# Side-chain swaps in an antibody against the RecR Toprim domain

The target is the Toprim domain of recombination protein RecR from Pelodictyon phaeoclathratiforme. Its site is mostly helical, with hydrophobic side chains lying beside acidic ones.

Target sequence: SVICVVESPVDMLAFEKTGHYKGLYHVLHGVISPLDGIGPDDIKVRELLLRFTMPQSPAVREVVLALNPTIEGETTALYLSKLLKPLGIHVTKIARGIP

Starting antibody Fv: VH: QVQLVQSGAEVKKPGASVKVSCKASGYTDDWSMINWMRQAPGQGLEWMGWISVYDRRIKYADKFQGRVTFTLDTSISTAYMELSRLRSDDTAVYYCARADYFERYFEYWGQGTLVTVSS VL: DVVMTQSPLSLPVTLGQPASISCRSSQSLVSGNGLSDLHWYLQKPGQSPQLLIYKASNRASGVPDRFSGSGSGTDFTLKISRVEAEDVGVYYCMQDKYARTTFGQGTKLEIK

Modelled complex:
Amino acid sequence: SVICVVESPVDMLAFEKTGHYKGLYHVLHGVISPLDGIGPDDIKVRELLLRFTMPQSPAVREVVLALNPTIEGETTALYLSKLLKPLGIHVTKIARGIP
Amino acid sequence: QVQLVQSGAEVKKPGASVKVSCKASGYTDDWSMINWMRQAPGQGLEWMGWISVYDRRIKYADKFQGRVTFTLDTSISTAYMELSRLRSDDTAVYYCARADYFERYFEYWGQGTLVTVSS
Amino acid sequence: DVVMTQSPLSLPVTLGQPASISCRSSQSLVSGNGLSDLHWYLQKPGQSPQLLIYKASNRASGVPDRFSGSGSGTDFTLKISRVEAEDVGVYYCMQDKYARTTFGQGTKLEIK
Repeated sequence: SVICVVESPVDMLAFEKTGHYKGLYHVLHGVISPLDGIGPDDIKVRELLLRFTMPQSPAVREVVLALNPTIEGETTALYLSKLLKPLGIHVTKIARGIP
Repeated sequence: QVQLVQSGAEVKKPGASVKVSCKASGYTDDWSMINWMRQAPGQGLEWMGWISVYDRRIKYADKFQGRVTFTLDTSISTAYMELSRLRSDDTAVYYCARADYFERYFEYWGQGTLVTVSS
Repeated sequence: DVVMTQSPLSLPVTLGQPASISCRSSQSLVSGNGLSDLHWYLQKPGQSPQLLIYKASNRASGVPDRFSGSGSGTDFTLKISRVEAEDVGVYYCMQDKYARTTFGQGTKLEIK
């Protein structure tokens, strides 16, 4: 089982249209931005963690981070990696080029 | 254990500049947000802004925009705050404080640097 | 800017008695997780400020359990259940919900 993490519902749709992914999604509804005053508690990070700790959850061992290639996206991806790897979850980042 | 050690007290004339250093020890950390505050004698704490070690971005409080400059020398784990065109009402203790990039409250504070501006 | 208003500004307390400090913000400090971005610091005489309470109600490492924080949104309270001599100093609330950080004016706690 794999969960693909995206910033917004629009990003989820764009990723889905590639046709290369059939797994689950998690939508953060934002990114961490100190300049804008947006921290981890202002986006859906807690809800992501609950998906790995709920008794009914399948054994999800992999998260794919499909965040935008911005400073904010990169810092959010690093935060999530720091948070998830100690839980034994394999974290993969996908480069999301916008040609 | 993070420690922040600041440079020593300074006495300056009006119109001069002062540069206060803040050296971090106890770990290497790309995630540090170095905040600067000041406290005039008998007054409360006033936030001056921050500099991010990770991406070198800076936020200045509006009051200090144009007079203050934050810089870093990561080779020696030191942040600097320079305040120019000093006035007598800039007399204060200046503090650095470290926040995590993601948890912005100030867990670690420097010991403070008294800057006295007198003619 | 978010204005942080503390009361009282001066708080003489008898040793061993409870103390309570109020902090009010001009705008809501609630984050998306229901936590409030309100923190309390103590500055003891001659010292740098030290963190006491973060996110309204969480005690920082090493802070005695006689300190507690409560409140949400715009109204917050710091309580000391039994004041001790080492509690003397100036207490500040601070918000970091918005891009610019602001402090309350401070509450000076003294033993009568």

Residues are numbered sequentially along each chain. All structures and outcomes here come from computer predictions of the interface, with nothing measured. Each mutant is made from and compared with the current lead, initially the starting design.

## Heavy-chain Y54L

Problem: What happens when leucine replaces this CDR-H2 tyrosine?

Solution: Predicted affinity is lower. The tyrosine rests against target Thr75 and Leu78, whereas leucine cannot be placed reliably. This helical surface may need a broad ring.

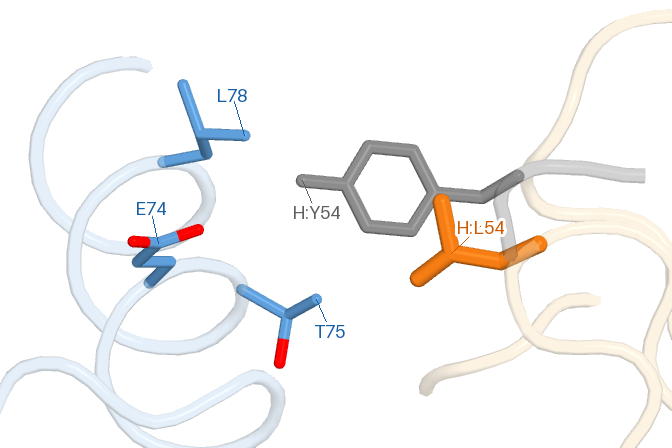
Heavy-chain Y54L, with the old side chain gray, the new one orange, and target Glu74, Thr75 and Leu78 blue. These views use one predicted model apiece and draw its polar contacts as dashes; some don't hold up in repeat predictions, and the text doesn't count them.

## Heavy-chain K59W

Problem: How does tryptophan fare in place of this CDR-H2 lysine?

Solution: The calculation disfavors it. Lysine only grazes target Leu35, and tryptophan's position is uncertain, so the contacts leave the cause open.

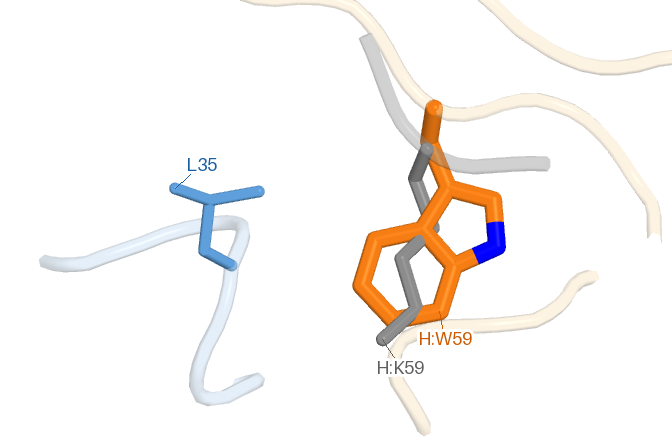
Heavy-chain K59W beside target Leu35.

## Heavy-chain Y101V

Problem: What if this CDR-H3 tyrosine becomes valine?

Solution: The mutant is a poorer predicted binder. Tyrosine lies against target Pro34 and Thr75. Valine has no dependable placement and may be too short to span them.

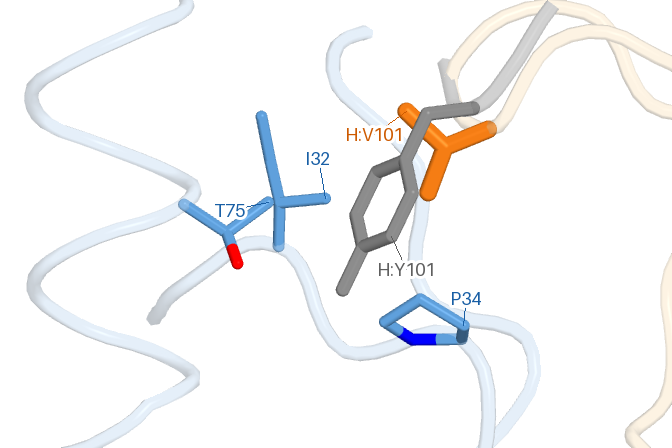
Heavy-chain Y101V with target Ile32, Pro34 and Thr75.

## Heavy-chain F102H

Problem: How does histidine compare with this CDR-H3 phenylalanine?

Solution: The swap is computed to be unfavorable. Phenylalanine nestles among target Ile32, Pro40 and Tyr79. Histidine's position is unresolved, and its polar ring probably suits this hydrophobic patch less well.

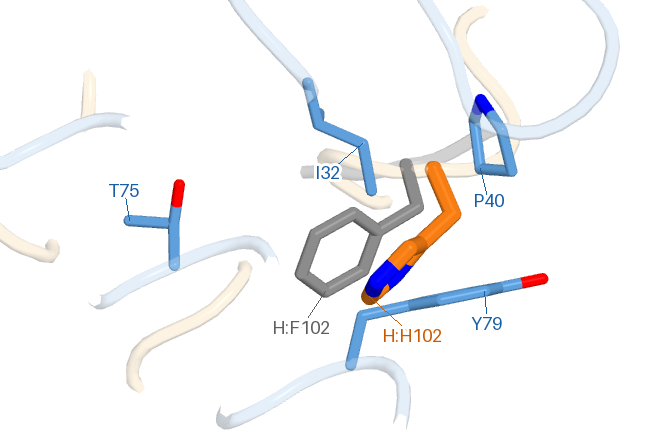
Heavy-chain F102H laid onto the earlier design's pose, with target Ile32, Pro40, Thr75 and Tyr79.

## Heavy-chain W31L

Problem: What follows from trading this CDR-H1 tryptophan for leucine?

Solution: Predicted affinity is much higher, and the mutant becomes the current lead. Tryptophan presses on target Leu78, while leucine only brushes Leu78 and Lys82. Heavy-chain Phe102 gains contact with target Thr75, suggesting that less bulk lets neighboring loops settle against the helix.

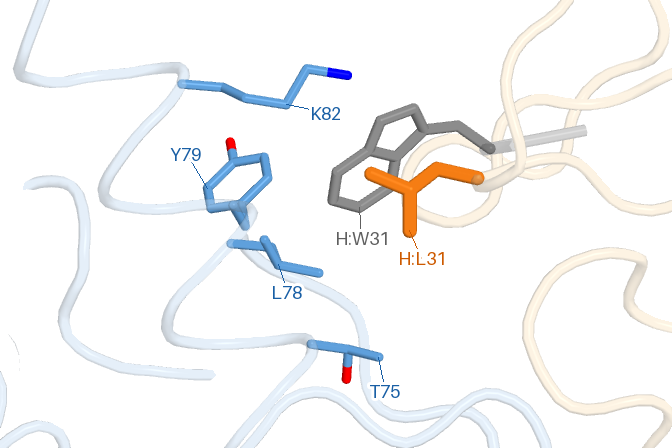
Heavy-chain W31L with target Thr75, Leu78, Tyr79 and Lys82.

## Light-chain D37K

Problem: What does reversing this CDR-L1 charge do?

Solution: The predicted effect is positive, and the swap joins the current lead. Aspartate sits near target Asp41, another negative charge, whereas lysine rests against that residue. Relief of repulsion is the likely benefit.

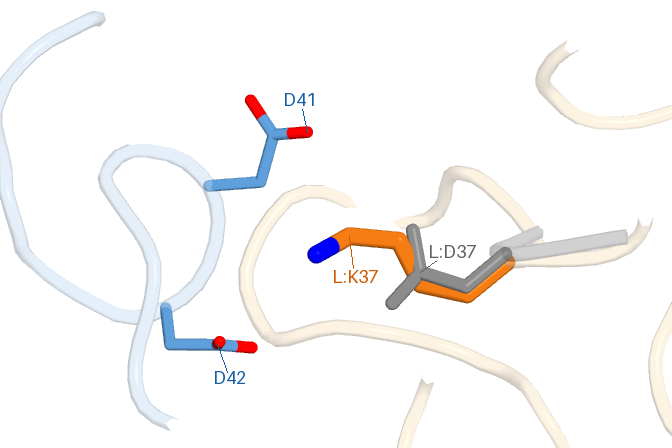
Light-chain D37K near target Asp41 and Asp42.

## Heavy-chain Y101W

Problem: How does a larger aromatic ring fare at this CDR-H3 position?

Solution: It is strongly disfavored by the calculation. Tryptophan loses tyrosine's contacts with target Pro34 and Thr75, and heavy-chain Tyr54 loses a hydrogen bond to target Glu74. Together with the valine result, this suggests a narrow tolerance for size and shape.

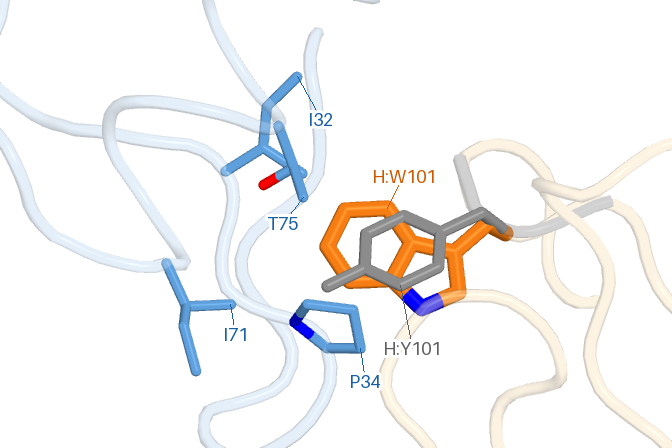
Heavy-chain Y101W with target Ile32, Pro34, Ile71 and Thr75.

## Heavy-chain F102H, alongside heavy-chain W31L and light-chain D37K

Problem: What does the histidine swap do in this new background?

Solution: Predicted affinity is far lower. Phenylalanine now touches target Thr75 as well as Ile32, Pro40 and Tyr79, so there may be more to lose. Histidine again has no reliable placement.

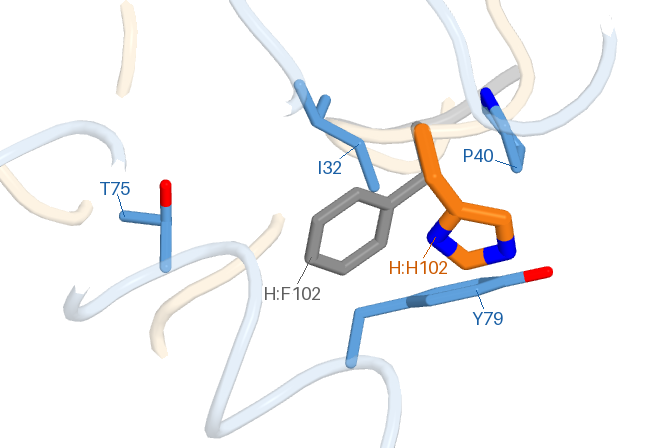
Heavy-chain F102H among target Ile32, Pro40, Thr75 and Tyr79.

## Heavy-chain Y54V

Problem: What if valine takes this CDR-H2 position?

Solution: The result is a much poorer predicted binder. Tyrosine hydrogen-bonds to target Glu74 and covers Thr75 and Leu78, while valine's position is uncertain. Like leucine, valine lacks both ring and hydroxyl, which plausibly explains the two results.

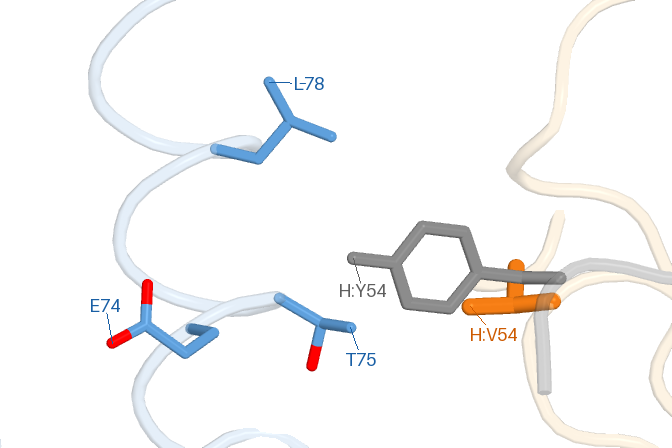
Heavy-chain Y54V beside target Glu74, Thr75 and Leu78.

## Light-chain G32I

Problem: What comes of replacing this CDR-L1 glycine with isoleucine?

Solution: The calculation favors the swap, which is carried forward. Isoleucine keeps the backbone hydrogen bond to target Asp41 and lies along Asp42, Ile43 and Lys44. Light-chain Ser31 takes over from glycine in bonding to target Asp42. These gains seem to outweigh the contacts with target Asp41 lost by light-chain Lys37 and the Asn33 backbone.

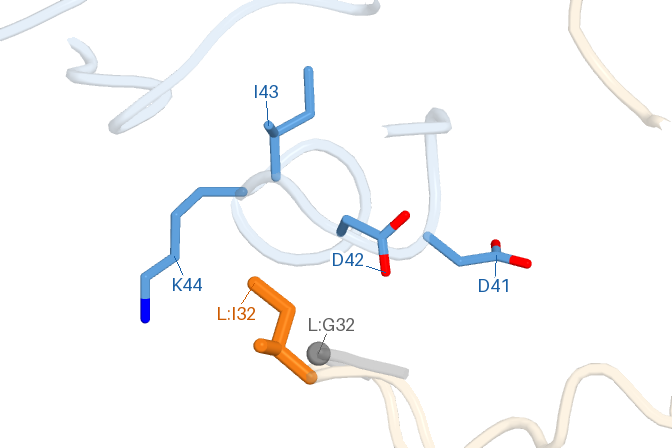
Light-chain G32I with target Asp41, Asp42, Ile43 and Lys44.

## Heavy-chain M33G

Problem: What happens when this CDR-H1 methionine becomes glycine?

Solution: The predicted effect is strongly negative. Contact with target Pro34 disappears, as does a hydrogen bond from heavy-chain Lys59 to the target Leu35 backbone. Glycine probably leaves a gap and may loosen the loop.

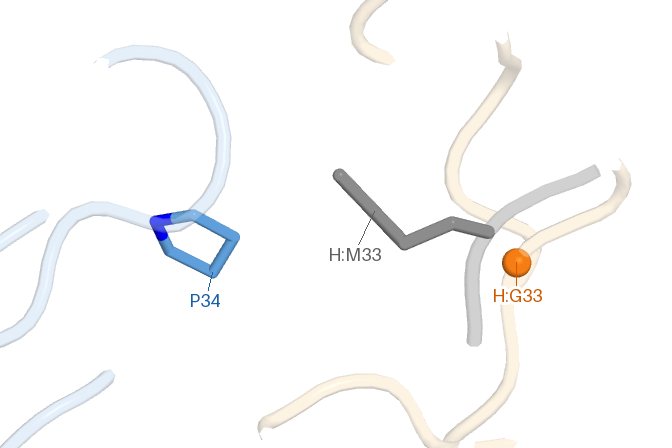
Heavy-chain M33G beside target Pro34.

## Light-chain N33Y

Problem: How does tyrosine compare with this CDR-L1 asparagine?

Solution: It is computed to be unfavorable. Both touch target Asp41 and Arg46, and tyrosine adds hydrogen bonds to target Glu47 and the backbone of Ile43, Val45 and Arg46. However, asparagine's bond to target Asp41 goes, along with that from light-chain Ser31 to target Asp42. Those original bonds may matter more.

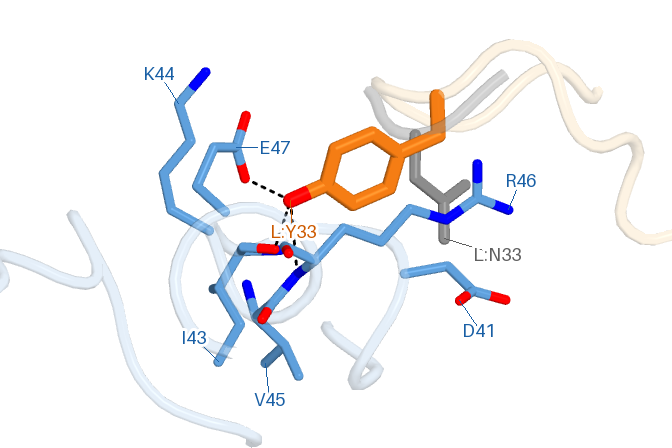
Light-chain N33Y with target Asp41 and Ile43 through Glu47.

## Heavy-chain R104Q

Problem: What does neutralizing this CDR-H3 arginine do?

Solution: Predicted affinity is about the same, so the current lead stays. Arginine merely skims target Gly37 and glutamine makes no lasting contact, suggesting a peripheral position.

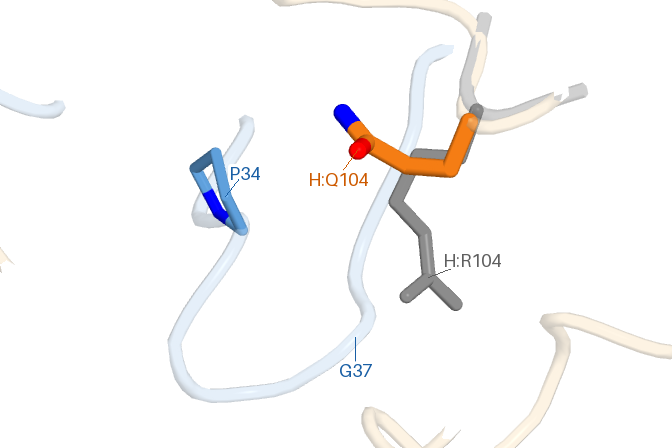
Heavy-chain R104Q near target Pro34 and Gly37.

## Light-chain L35V

Problem: What if this CDR-L1 leucine is shortened to valine?

Solution: The predicted effect is roughly neutral, and the swap is not kept. Valine meets target Asp41 more fully than leucine does, but a nonpolar touch on a charged residue may add little.

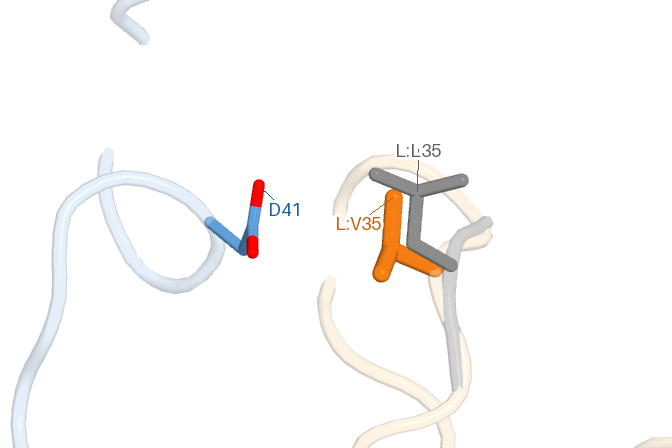
Light-chain L35V beside target Asp41.

## Heavy-chain R57Q

Problem: How does glutamine fare in place of this CDR-H2 arginine?

Solution: This mutant is a poorer predicted binder. Arginine lies against target Leu35 and Ile71 and forms a salt bridge with Glu72. Glutamine keeps only the Leu35 contact, so both reach and charge probably count.

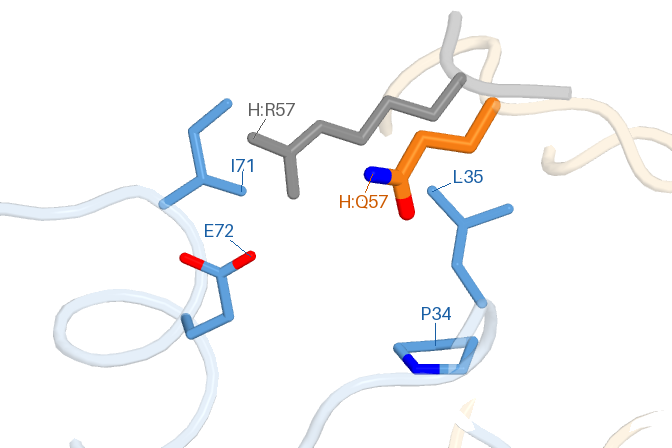
Heavy-chain R57Q with target Pro34, Leu35, Ile71 and Glu72.

## Heavy-chain K59F

Problem: What follows when this CDR-H2 lysine becomes phenylalanine?

Solution: The calculation strongly disfavors it. In the current lead, lysine both touches target Leu35 and hydrogen-bonds to its backbone. Phenylalanine keeps the touch but cannot donate that bond. Since tryptophan is also disfavored, a slender, flexible donor seems preferred.

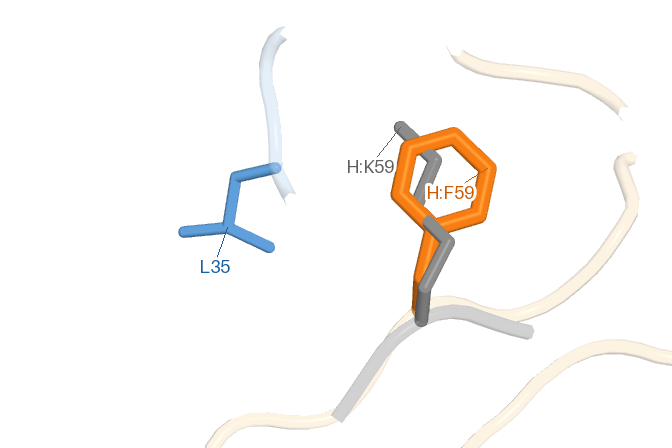
Heavy-chain K59F beside target Leu35.

## Heavy-chain W31L with light-chain D37K and G32I

The best design carries these three swaps. It is a far better predicted binder than the start, with a confidently modelled interface.

Final sequence: VH: QVQLVQSGAEVKKPGASVKVSCKASGYTDDLSMINWMRQAPGQGLEWMGWISVYDRRIKYADKFQGRVTFTLDTSISTAYMELSRLRSDDTAVYYCARADYFERYFEYWGQGTLVTVSS VL: DVVMTQSPLSLPVTLGQPASISCRSSQSLVSINGLSKLHWYLQKPGQSPQLLIYKASNRASGVPDRFSGSGSGTDFTLKISRVEAEDVGVYYCMQDKYARTTFGQGTKLEIK

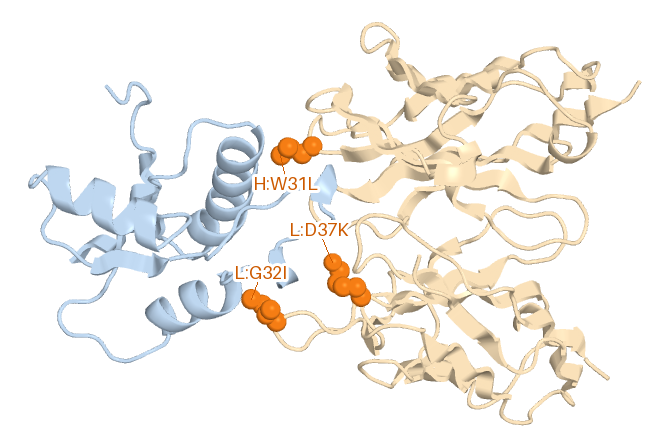
The final complex, with the target pale blue, the binder pale orange and the swapped side chains as orange spheres.

## What does this target want from a binder?

On the heavy chain, the predictions favor Tyr54, Tyr101 and Phe102 as aromatic cover for the surface around target Pro34, Thr75, Leu78 and Tyr79. Heavy-chain Met33 and the untested Trp50 also lie against target Pro34. Long, basic heavy-chain Arg57 and Lys59 reach target Glu72 and the Leu35 backbone, respectively, and heavy-chain position 31 favors leucine over bulky tryptophan.

On the light chain, which faces target Asp41 and Asp42, the predictions favor lysine over aspartate at 37, isoleucine over glycine at 32, and a compact hydrogen-bonding asparagine at 33. Light-chain Lys55 and Lys97, both untested, supply modelled salt bridges.

The calculations argue against acidic residues near that aspartate pair, resizing the two heavy-chain tyrosines, making heavy-chain Phe102 polar, removing the heavy-chain Met33 side chain, or trading well-placed hydrogen-bond donors for aromatic bulk.